The surface this nanobody covers is a mixed one: greasy and polar side chains along the target's helices, edged by a loop that carries both acidic and basic residues. The target is 3-hydroxyacyl-CoA dehydrogenase from Luteipulveratus, possibly one domain of it. Every structure here is a computed model, and every verdict on binding is a prediction drawn from how the modelled interface rates, not a measurement.

Target sequence: MDFRRPDADPYFGPQATGRADLPDPTAWARQVLAATLESISGARAPHQLTRCMTADVHARVVRRHRVSQRRGAAVQRTQVRRLRVDEPVDGVAEVAAVVVLDERVRAVAMRLNGADGRWLVTELVIG
Starting nanobody: QVQLQESGGGLVQPGGSLRLSCAASGTDVSANLVGWYRQAPGKERELVASIMHDDLTYYAESVEGRFTISRDNVKNTLYLQMNSLKPEDTAMYYCRDDTRRSWGQGTQVTVSS

Folding the sequences together gives this model.
């Protein structure tokens, strides 16, 4: 008996959470990205995002928040200018966005996975 | 059957206030991503404010500091408190359960001097 069968393992296909119980990924991603940018800029407490992302992603947000806090400067405005979402399989969303952060226009990529009736940010890259 | 019923719209002077309500049935606003959208004549529908699990809120830049979204989980009702209203806030306002992808019928807000 093969202990693990990657081709049949739920890792490789749509997972347990039905789409009816997941929010529209575009609306969800816009809201969480906006809140994440506010946290990175120092305006929002990072603990408000704990349930929106994996621990690794959240830890990176916390580190960037602390850098902004140490600067002591006025909090810079943030903005989500453009956001697109692709759903390659049920329960997975890939997000590409253009944002304003640190007075610069930046590209953002996020990956969302559905689990337990909610989306989670599992990857976050800010260019 | 998700049903969302908006109320509280009306005619108001610039600088005035309105409170919109959205009574929900067939869905649980405490568990879902829910929000308010608006559509002015000739424009696309835009997100105004939303609230999700753990009361994480979002506001469009044009309304931040003036509008407050909230919910009453006992009454299963979503609210939008709109203060310091401006003529550009004139629009049909819609409640949406983004989790269930369901819309209300809309309530008109008109701000005119």
């Amino acid at each position: 008996m093969d202990f693990r069968r990657p081709d049949a393992d739920p890792y490789f296909g749509p997972q347990a959470t039905g789409r009816a119980d997941l929010p529209d990924p575009t609306a969800w991603a816009r809201q969480v990205l906006a809140a994440t940018l506010e946290s990175i800029s120092g305006a929002r407490a990072p603990h408000q995002l704990t349930r929106c992302m994996t621990a690794d992603v959240h830890a990176r947000v916390v580190r960037r928040h602390r850098v902004s806090q140490r600067r002591g400067a006025a909090v810079q405005r943030t903005q989500v200018r453009r956001l697109r979402v692709d759903e390659p399989v049920d329960g997975v969303a890939e997000v590409a966005a253009v944002v304003v952060l640190d007075e610069r226009v930046r590209a953002v990529a996020m990956r969302l996975n559905g689990a337990d009736g909610r989306w989670l940010v599992t990857e976050l890259v800010i260019g | 059957q998700v049903q969302l019923q908006e109320s509280g719209g009306g005619l108001v002077q610039p600088g005035g206030s309105l409170r919109l309500s959205c009574a929900a049935s067939g869905t649980d606003v405490s568990a879902n991503l829910v929000g308010w959208y608006r559509q002015a004549p000739g424009k696309e529908r835009e997100l105004v404010a939303s609230i999700m699990h753990d009361d994480l809120t979002y506001y469009a830049e044009s309304v931040e500091g003036r509008f407050t979204i909230s919910r009453d989980n006992v009454k299963n009702t979503l609210y939008l408190q709109m203060n310091s209203l401006k003529p550009e806030d004139t629009a049909m306002y819609y409640c949406r359960d983004d989790t269930r992808r369901s819309w209300g019928q809309g309530t008109q807000v008109t701000v005119s001097s």

Residues are numbered sequentially along each chain shown, not by an antibody scheme.

In the starting model, the nanobody's L33 (CDR1) sits against target P23, A27 and W28. From CDR2, S50 hydrogen-bonds to Q31, M52 covers W28, Q31 and V32, and D54 pairs with the positive charge of R51. From CDR3, R96 forms a salt bridge with D24, T99 rests on D21 and P23, and R101 lies near R19, a like charge. The framework adds a salt bridge from E61 to R77. This design is the first template.

## Step 1: H53K + T57S + D98N

Two mutations fall in CDR2 and one in CDR3. In the template, H53 packs against target R51, T57 only grazes Q31 and R44, and D98 shares a backbone-to-backbone hydrogen bond with D24.

Together they are predicted to diminish binding strongly, so the template stays as it was. The model no longer settles on a trustworthy placement, and no new contacts can be read. One plausible contributor is K53, which brings a positive charge towards R51, but the three mutations are not separated.

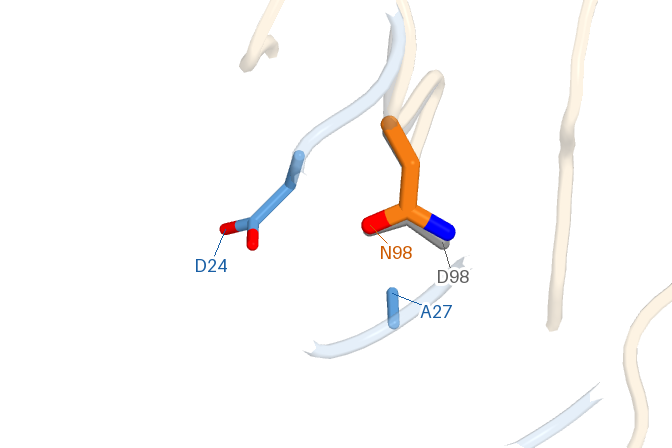
D98N in orange over the old side chain in gray, with target D24 and A27 in blue; the variant is laid onto the earlier design's pose. Throughout, dashed lines are the polar contacts of just the one model drawn; only those that persist from model to model count as bonds in the text.

## Step 2: T99N

This CDR3 mutation swaps one small polar residue for another. T99 packs on target D21 and P23.

The change is predicted to boost binding, and N99 enters the template. N99 still packs on P23, while the neighbouring R101 gains a side-chain hydrogen bond to the backbone of L22. The salt bridge from R96 to D24 disappears. The new R101 bond may outweigh that loss, though the contacts alone don't settle it.

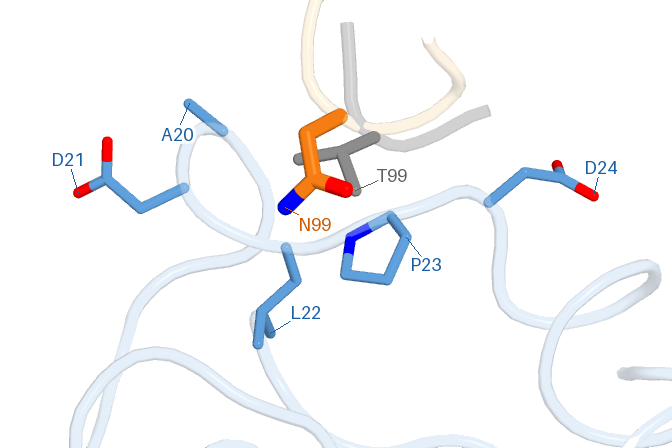
T99N beside target A20, D21, L22, P23 and D24.

## Step 3: L33N + H53Y + R101E

One mutation lands in each CDR. L33 packs on target P23, A27 and W28; H53 packs on R51 and R118; R101 lies near R19 and hydrogen-bonds to the backbone of L22.

The trio is predicted to diminish binding by a wide margin, and the template is kept. The modelled complex loses its defined arrangement, so the new side chains have no contacts to report. Replacing greasy L33 with polar asparagine beside P23 and W28 probably hurts, but the step cannot apportion blame.

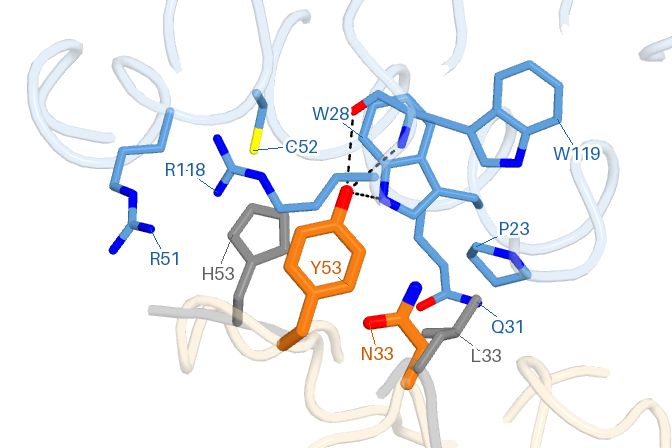
L33N and H53Y near target P23, W28, Q31, R51, C52, R118 and W119.

## Step 4: D98A + N99G + R101L

All three mutations trim polar groups from CDR3. D98 packs on target P23 and D24 and hydrogen-bonds through its side chain to the backbone of D24. N99 packs on P23, and R101 keeps its bond to the backbone of L22 near R19.

Binding is predicted to diminish strongly, and the template does not change. Again no reliable pose emerges. Alanine, glycine and leucine have no side-chain group that can hydrogen-bond, so the loss of the D98 and R101 bonds is a likely cause, shared in unknown proportions.

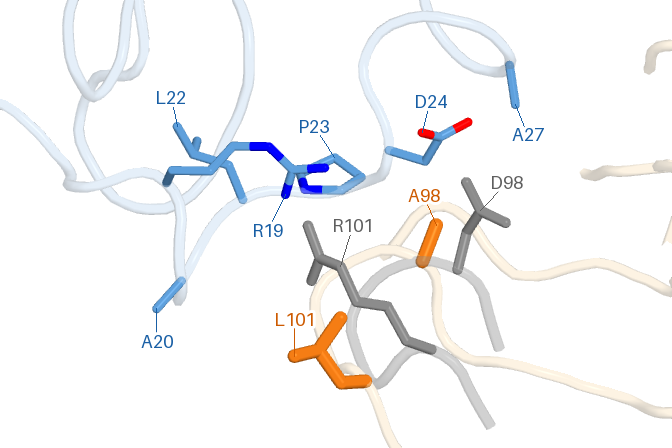
D98A and R101L with target R19, A20, L22, P23, D24 and A27.

## Step 5: H53W + D98E

H53, in CDR2, packs on target R51 and R118. D98, in CDR3, touches P23 and D24 and hydrogen-bonds to the backbone of D24.

The pair is predicted to boost binding, and both mutations are carried forward. W53 now packs on R51, C52 and R118. E98 packs on D24 and A27 and shares a backbone-to-backbone hydrogen bond with D24, although its negative charge sits close to that aspartate's. The larger aromatic surface of W53 is the more obvious source of gain, but neither mutation is tested alone.

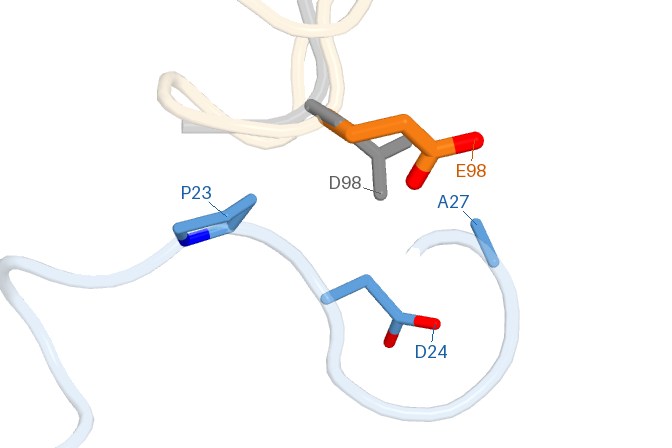
D98E next to target P23, D24 and A27.

## Step 6: A31N + L33M + R100K

A31 in CDR1 and R100 in CDR3 have no steady contact with the target. L33 packs on target A27 and W28.

The set is predicted to boost binding, and all three mutations join the template. M33 covers P23, A27, W28 and Q31; N31 just reaches R118; K100 still touches nothing steadily. Elsewhere, L47 gains Q31 and L56 gains L49, while W53 loses C52, D54 keeps its packing on R51 but not its salt bridge, and the backbone bond from L56 to Q31 goes. Methionine's nonpolar side chain suits this greasy patch, which may explain part of the gain.

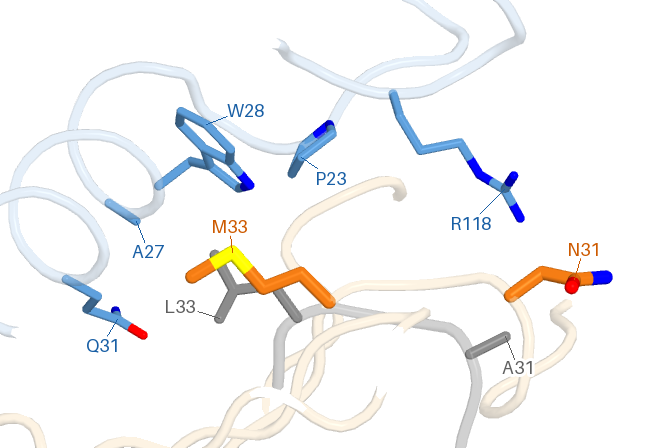
A31N and L33M with target P23, A27, W28, Q31 and R118.

## Step 7: V29L + V34M + D54G

V29 and V34, both in CDR1, make no steady target contact. D54, in CDR2, packs on target R51.

Binding is again predicted to improve, and the template takes up all three mutations. L29 and M34 remain away from the target, and G54 only brushes Q48 and R51. The notable shift is at W53, which gains packing on P23 and W28 and a side-chain hydrogen bond to the backbone of R51. In exchange, M33 loses A27 and Q31, and L47 loses Q31. The fuller engagement of W53 probably matters, but which mutation allows it is unresolved.

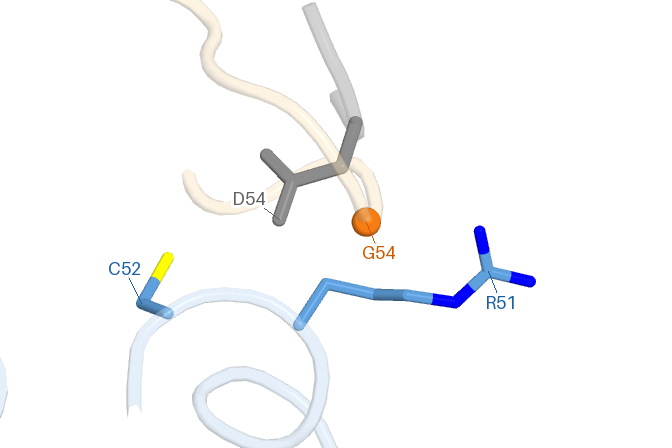
D54G beside target R51 and C52.

## Step 8: L56N + N99D + R101T

L56, in CDR2, now sits among target A35, R44, Q48, L49 and C52. In CDR3, N99 packs on P23 and hydrogen-bonds to the backbones of D21 and G117, while R101 bonds to the backbones of A20 and L22 near R19.

These mutations are predicted to diminish binding severely, leaving the template unchanged. The model offers no dependable interface. A polar asparagine is a poor replacement for leucine beside A35 and L49, a reasonable suspicion that this combination cannot confirm.

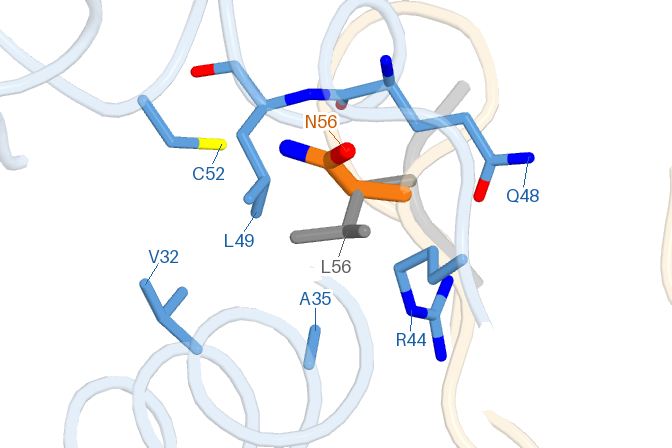
L56N, laid onto the earlier design's pose, among target V32, A35, R44, Q48, L49 and C52.

## Step 9: M33R + Y58F + N99D

M33 packs on target P23 and W28, Y58 in CDR2 packs on Q31, and N99 holds the backbones of D21 and G117 while resting on P23.

The combination is predicted to diminish binding sharply, and none of it is kept. No new contacts can be assigned with confidence. D99 would bring a negative charge close to D21, a plausible problem, though M33R and Y58F change at the same time.

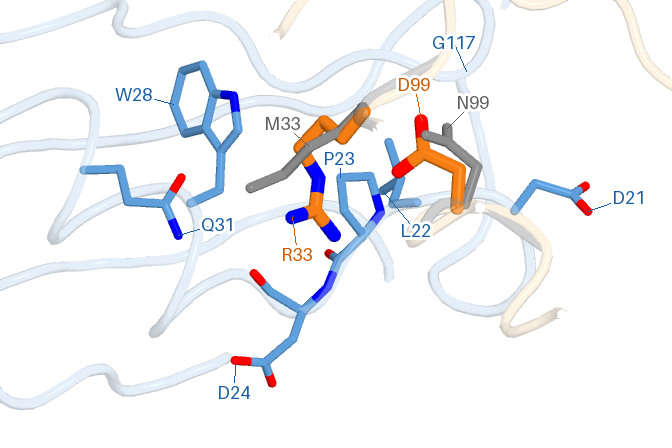
M33R and N99D, laid onto the earlier design's pose, near target D21, L22, P23, D24, W28, Q31 and G117.

## Step 10: W53H + E98D + N99T

This step returns three positions to their starting residues. W53 packs on target P23, W28, R51, C52, R118 and W119 and hydrogen-bonds to the backbones of R51 and W119. E98 only skims L22 and P23; N99 packs on P23 and bonds to the backbones of D21 and G117.

Predicted binding is about unchanged, and the template stays. H53 packs on W28, R51 and R118, keeps both backbone bonds and adds a hydrogen bond to R118. D98 skims P23 and D24, and T99 packs on L22 and P23. N31 now bonds to the backbone of D116, R101 to that of R19, and M52 touches Q31. These added polar contacts may compensate for the tryptophan surface and N99 bonds that are lost.

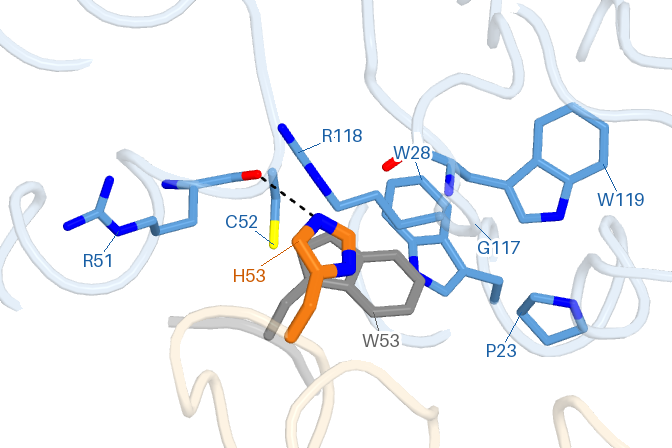
W53H facing target P23, W28, R51, C52, G117, R118 and W119.

## Step 11: L56M

A single CDR2 mutation replaces one nonpolar side chain with another. L56 packs on target A35, R44, Q48, L49 and C52.

The prediction barely distinguishes the two, so the template keeps L56. M56 trades R44 for V32 and retains the other four neighbours, while M52 gains V32 and C52. Similar size and greasiness are the likely reason the swap is tolerated.

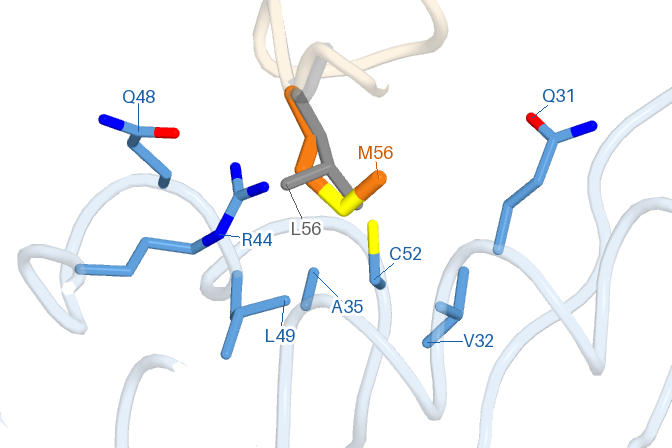
L56M among target Q31, V32, A35, R44, Q48, L49 and C52.

## Step 12: W53Y + T57W

W53 makes the broad packing and two backbone hydrogen bonds described in step 10. T57 contributes a hydrogen bond from its own backbone to target R44.

The pair is predicted to diminish binding, plainly but not drastically, and the template is retained. Y53 packs on W28, R51, C52 and R118 and hydrogen-bonds to W28 and the backbone of W119, but loses P23 and the bond to the backbone of R51. W57 keeps its backbone bond and adds packing on R44. N31 and R101 gain bonds to the backbones of D116 and R19, N99 leaves P23, and E64 moves away from like-charged E38. Tyrosine's smaller aromatic surface may account for the drop, with T57W's share unknown.

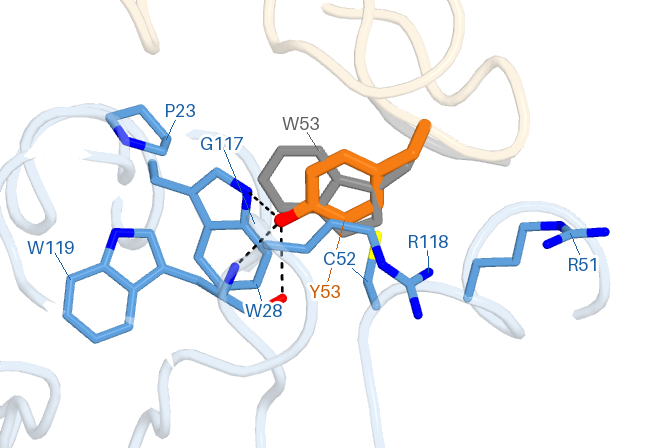
W53Y facing target P23, W28, R51, C52, G117, R118 and W119.

## Step 13: G54Y + L56V + R101Q

G54 barely meets target Q48 and R51. L56 fills the space among A35, R44, Q48, L49 and C52, and R101 bonds to the backbones of A20 and L22.

Binding is predicted to diminish strongly, and the template stands. The model cannot place the binder convincingly. Tyrosine puts a large ring where glycine has no side chain, which may crowd the surface, but the other two mutations could be equally responsible.

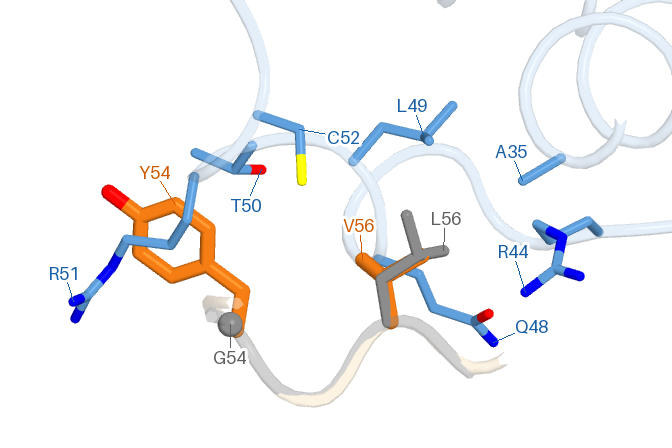
G54Y and L56V, laid onto the earlier design's pose, near target A35, R44, Q48, L49, T50, R51 and C52.

## Step 14: L56W

This mutation tests position 56 alone, where L56 packs on target A35, R44, Q48, L49 and C52.

It is predicted to diminish binding strongly, so L56 remains. W56 touches only Q31 and A35. W53 loses P23 and both backbone hydrogen bonds, while R96 regains its salt bridge with D24 and E98 packs on P23, close to D24's like charge. Tryptophan is probably too large for the space leucine fills, and its arrival coincides with a weaker hold by W53.

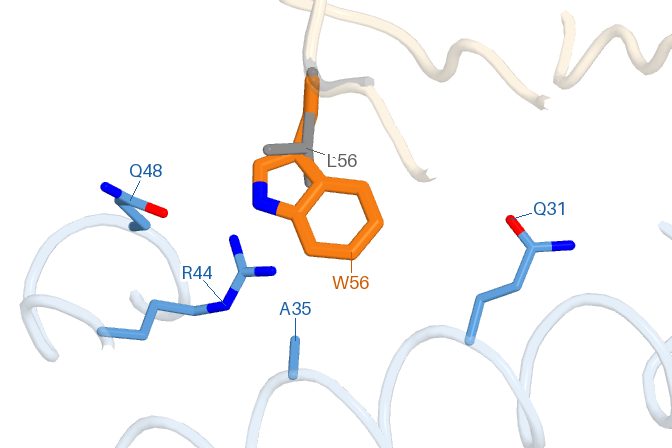
L56W with target Q31, A35, R44 and Q48; the old binder is laid onto the new pose.

## Step 15: R101D

Here R101 changes by itself. It sits near target R19 and hydrogen-bonds through its side chain to the backbones of A20 and L22.

The swap is predicted to diminish binding greatly, and R101 stays in the template. No confident arrangement survives from which to read D101's contacts. Aspartate is much shorter than arginine and probably cannot reach the same partners, even though its charge is opposite to R19's.

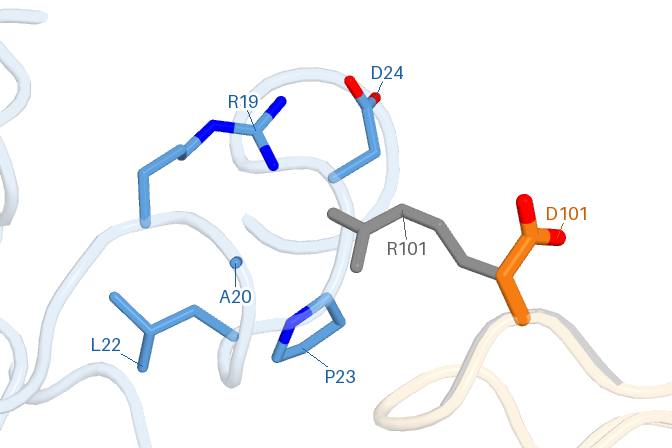
R101D, laid onto the earlier design's pose, near target R19, A20, L22, P23 and D24.

## Step 16: L56P + R101N

L56 occupies its greasy niche among target A35, R44, Q48, L49 and C52, and R101 holds the backbones of A20 and L22.

Together the mutations are predicted to diminish binding strongly; the template is untouched. The interface cannot be modelled with any certainty. Asparagine is shorter than arginine and may fall short of those backbone partners, but L56P could also be to blame.

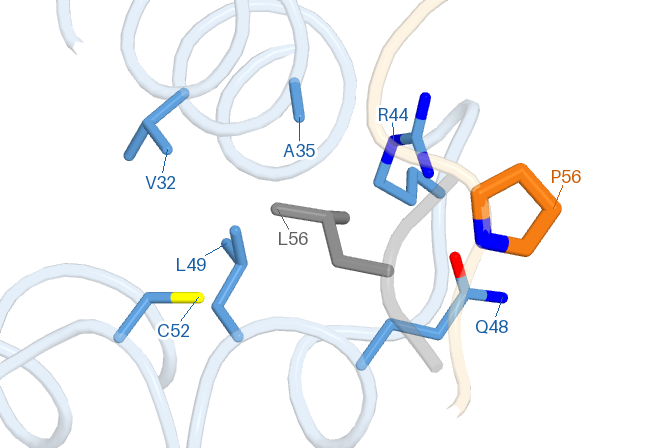
L56P, laid onto the earlier design's pose, among target V32, A35, R44, Q48, L49 and C52.

## Step 17: W53F

The mutation swaps one aromatic residue for another at position 53. W53 packs on target P23, W28, R51, C52, R118 and W119 and bonds to the backbones of R51 and W119.

Alone, it is predicted to diminish binding strongly, and W53 is kept. F53 packs only on R51 and C52. M52 gains Q31 and R101 gains a bond to the backbone of R19, evidently too little to compensate. Phenylalanine's side chain cannot hydrogen-bond, a likely reason for the loss.

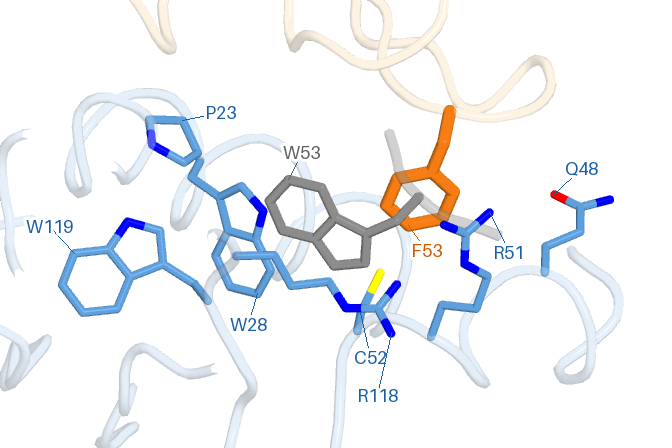
W53F with target P23, W28, Q48, R51, C52, R118 and W119.

## The best design

The template set in step 7 is the overall best, and is predicted to boost binding strongly relative to the start. It carries V29L, A31N, L33M, V34M, H53W, D54G, D98E, T99N and R100K.

Best nanobody: QVQLQESGGGLVQPGGSLRLSCAASGTDLSNNMMGWYRQAPGKERELVASIMWGDLTYYAESVEGRFTISRDNVKNTLYLQMNSLKPEDTAMYYCRDENKRSWGQGTQVTVSS

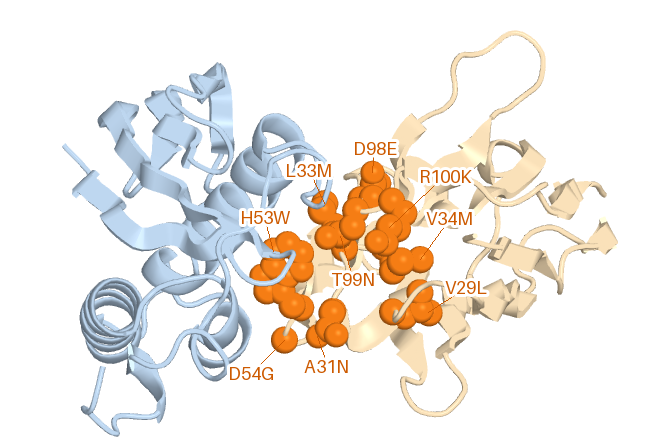
The whole final complex, with the target in pale blue, the binder in pale orange and the side chains that differ from the start as orange spheres.

## What this target wants from a binder

The predictions favor an aromatic side chain at binder position 53 that can also hydrogen-bond. Tryptophan covers target P23, W28, R51, C52, R118 and W119 while holding the backbones of R51 and W119. Histidine holds up alongside two other changes, tyrosine does less well in its pair, and phenylalanine alone fails badly.

Position 56 favors a medium-sized nonpolar residue against A35, Q48, L49 and C52. Leucine and methionine are nearly interchangeable; tryptophan is to be avoided. Asparagine, valine and proline appear only in failed combinations, so their individual effects remain open.

Position 101 favors arginine, whose side chain holds the backbones of A20 and L22 despite nearby R19. Aspartate fails alone, and every other replacement tried belongs to a failing group.

At position 99, a small polar residue is the safer choice. Asparagine helps when it first replaces threonine, though threonine returns without a net penalty in step 10. Aspartate, near D21, is best avoided, with the caution that it is never tested alone. Position 33 favors leucine or methionine against P23 and W28; asparagine and arginine are suspect there, again only from combinations.

The gains at 31, 54 and 98 come in groups, so they are weaker guides. The broader lesson is to keep the greasy contacts and the hydrogen bonds to the target's backbone together, because the predictions punish losing either.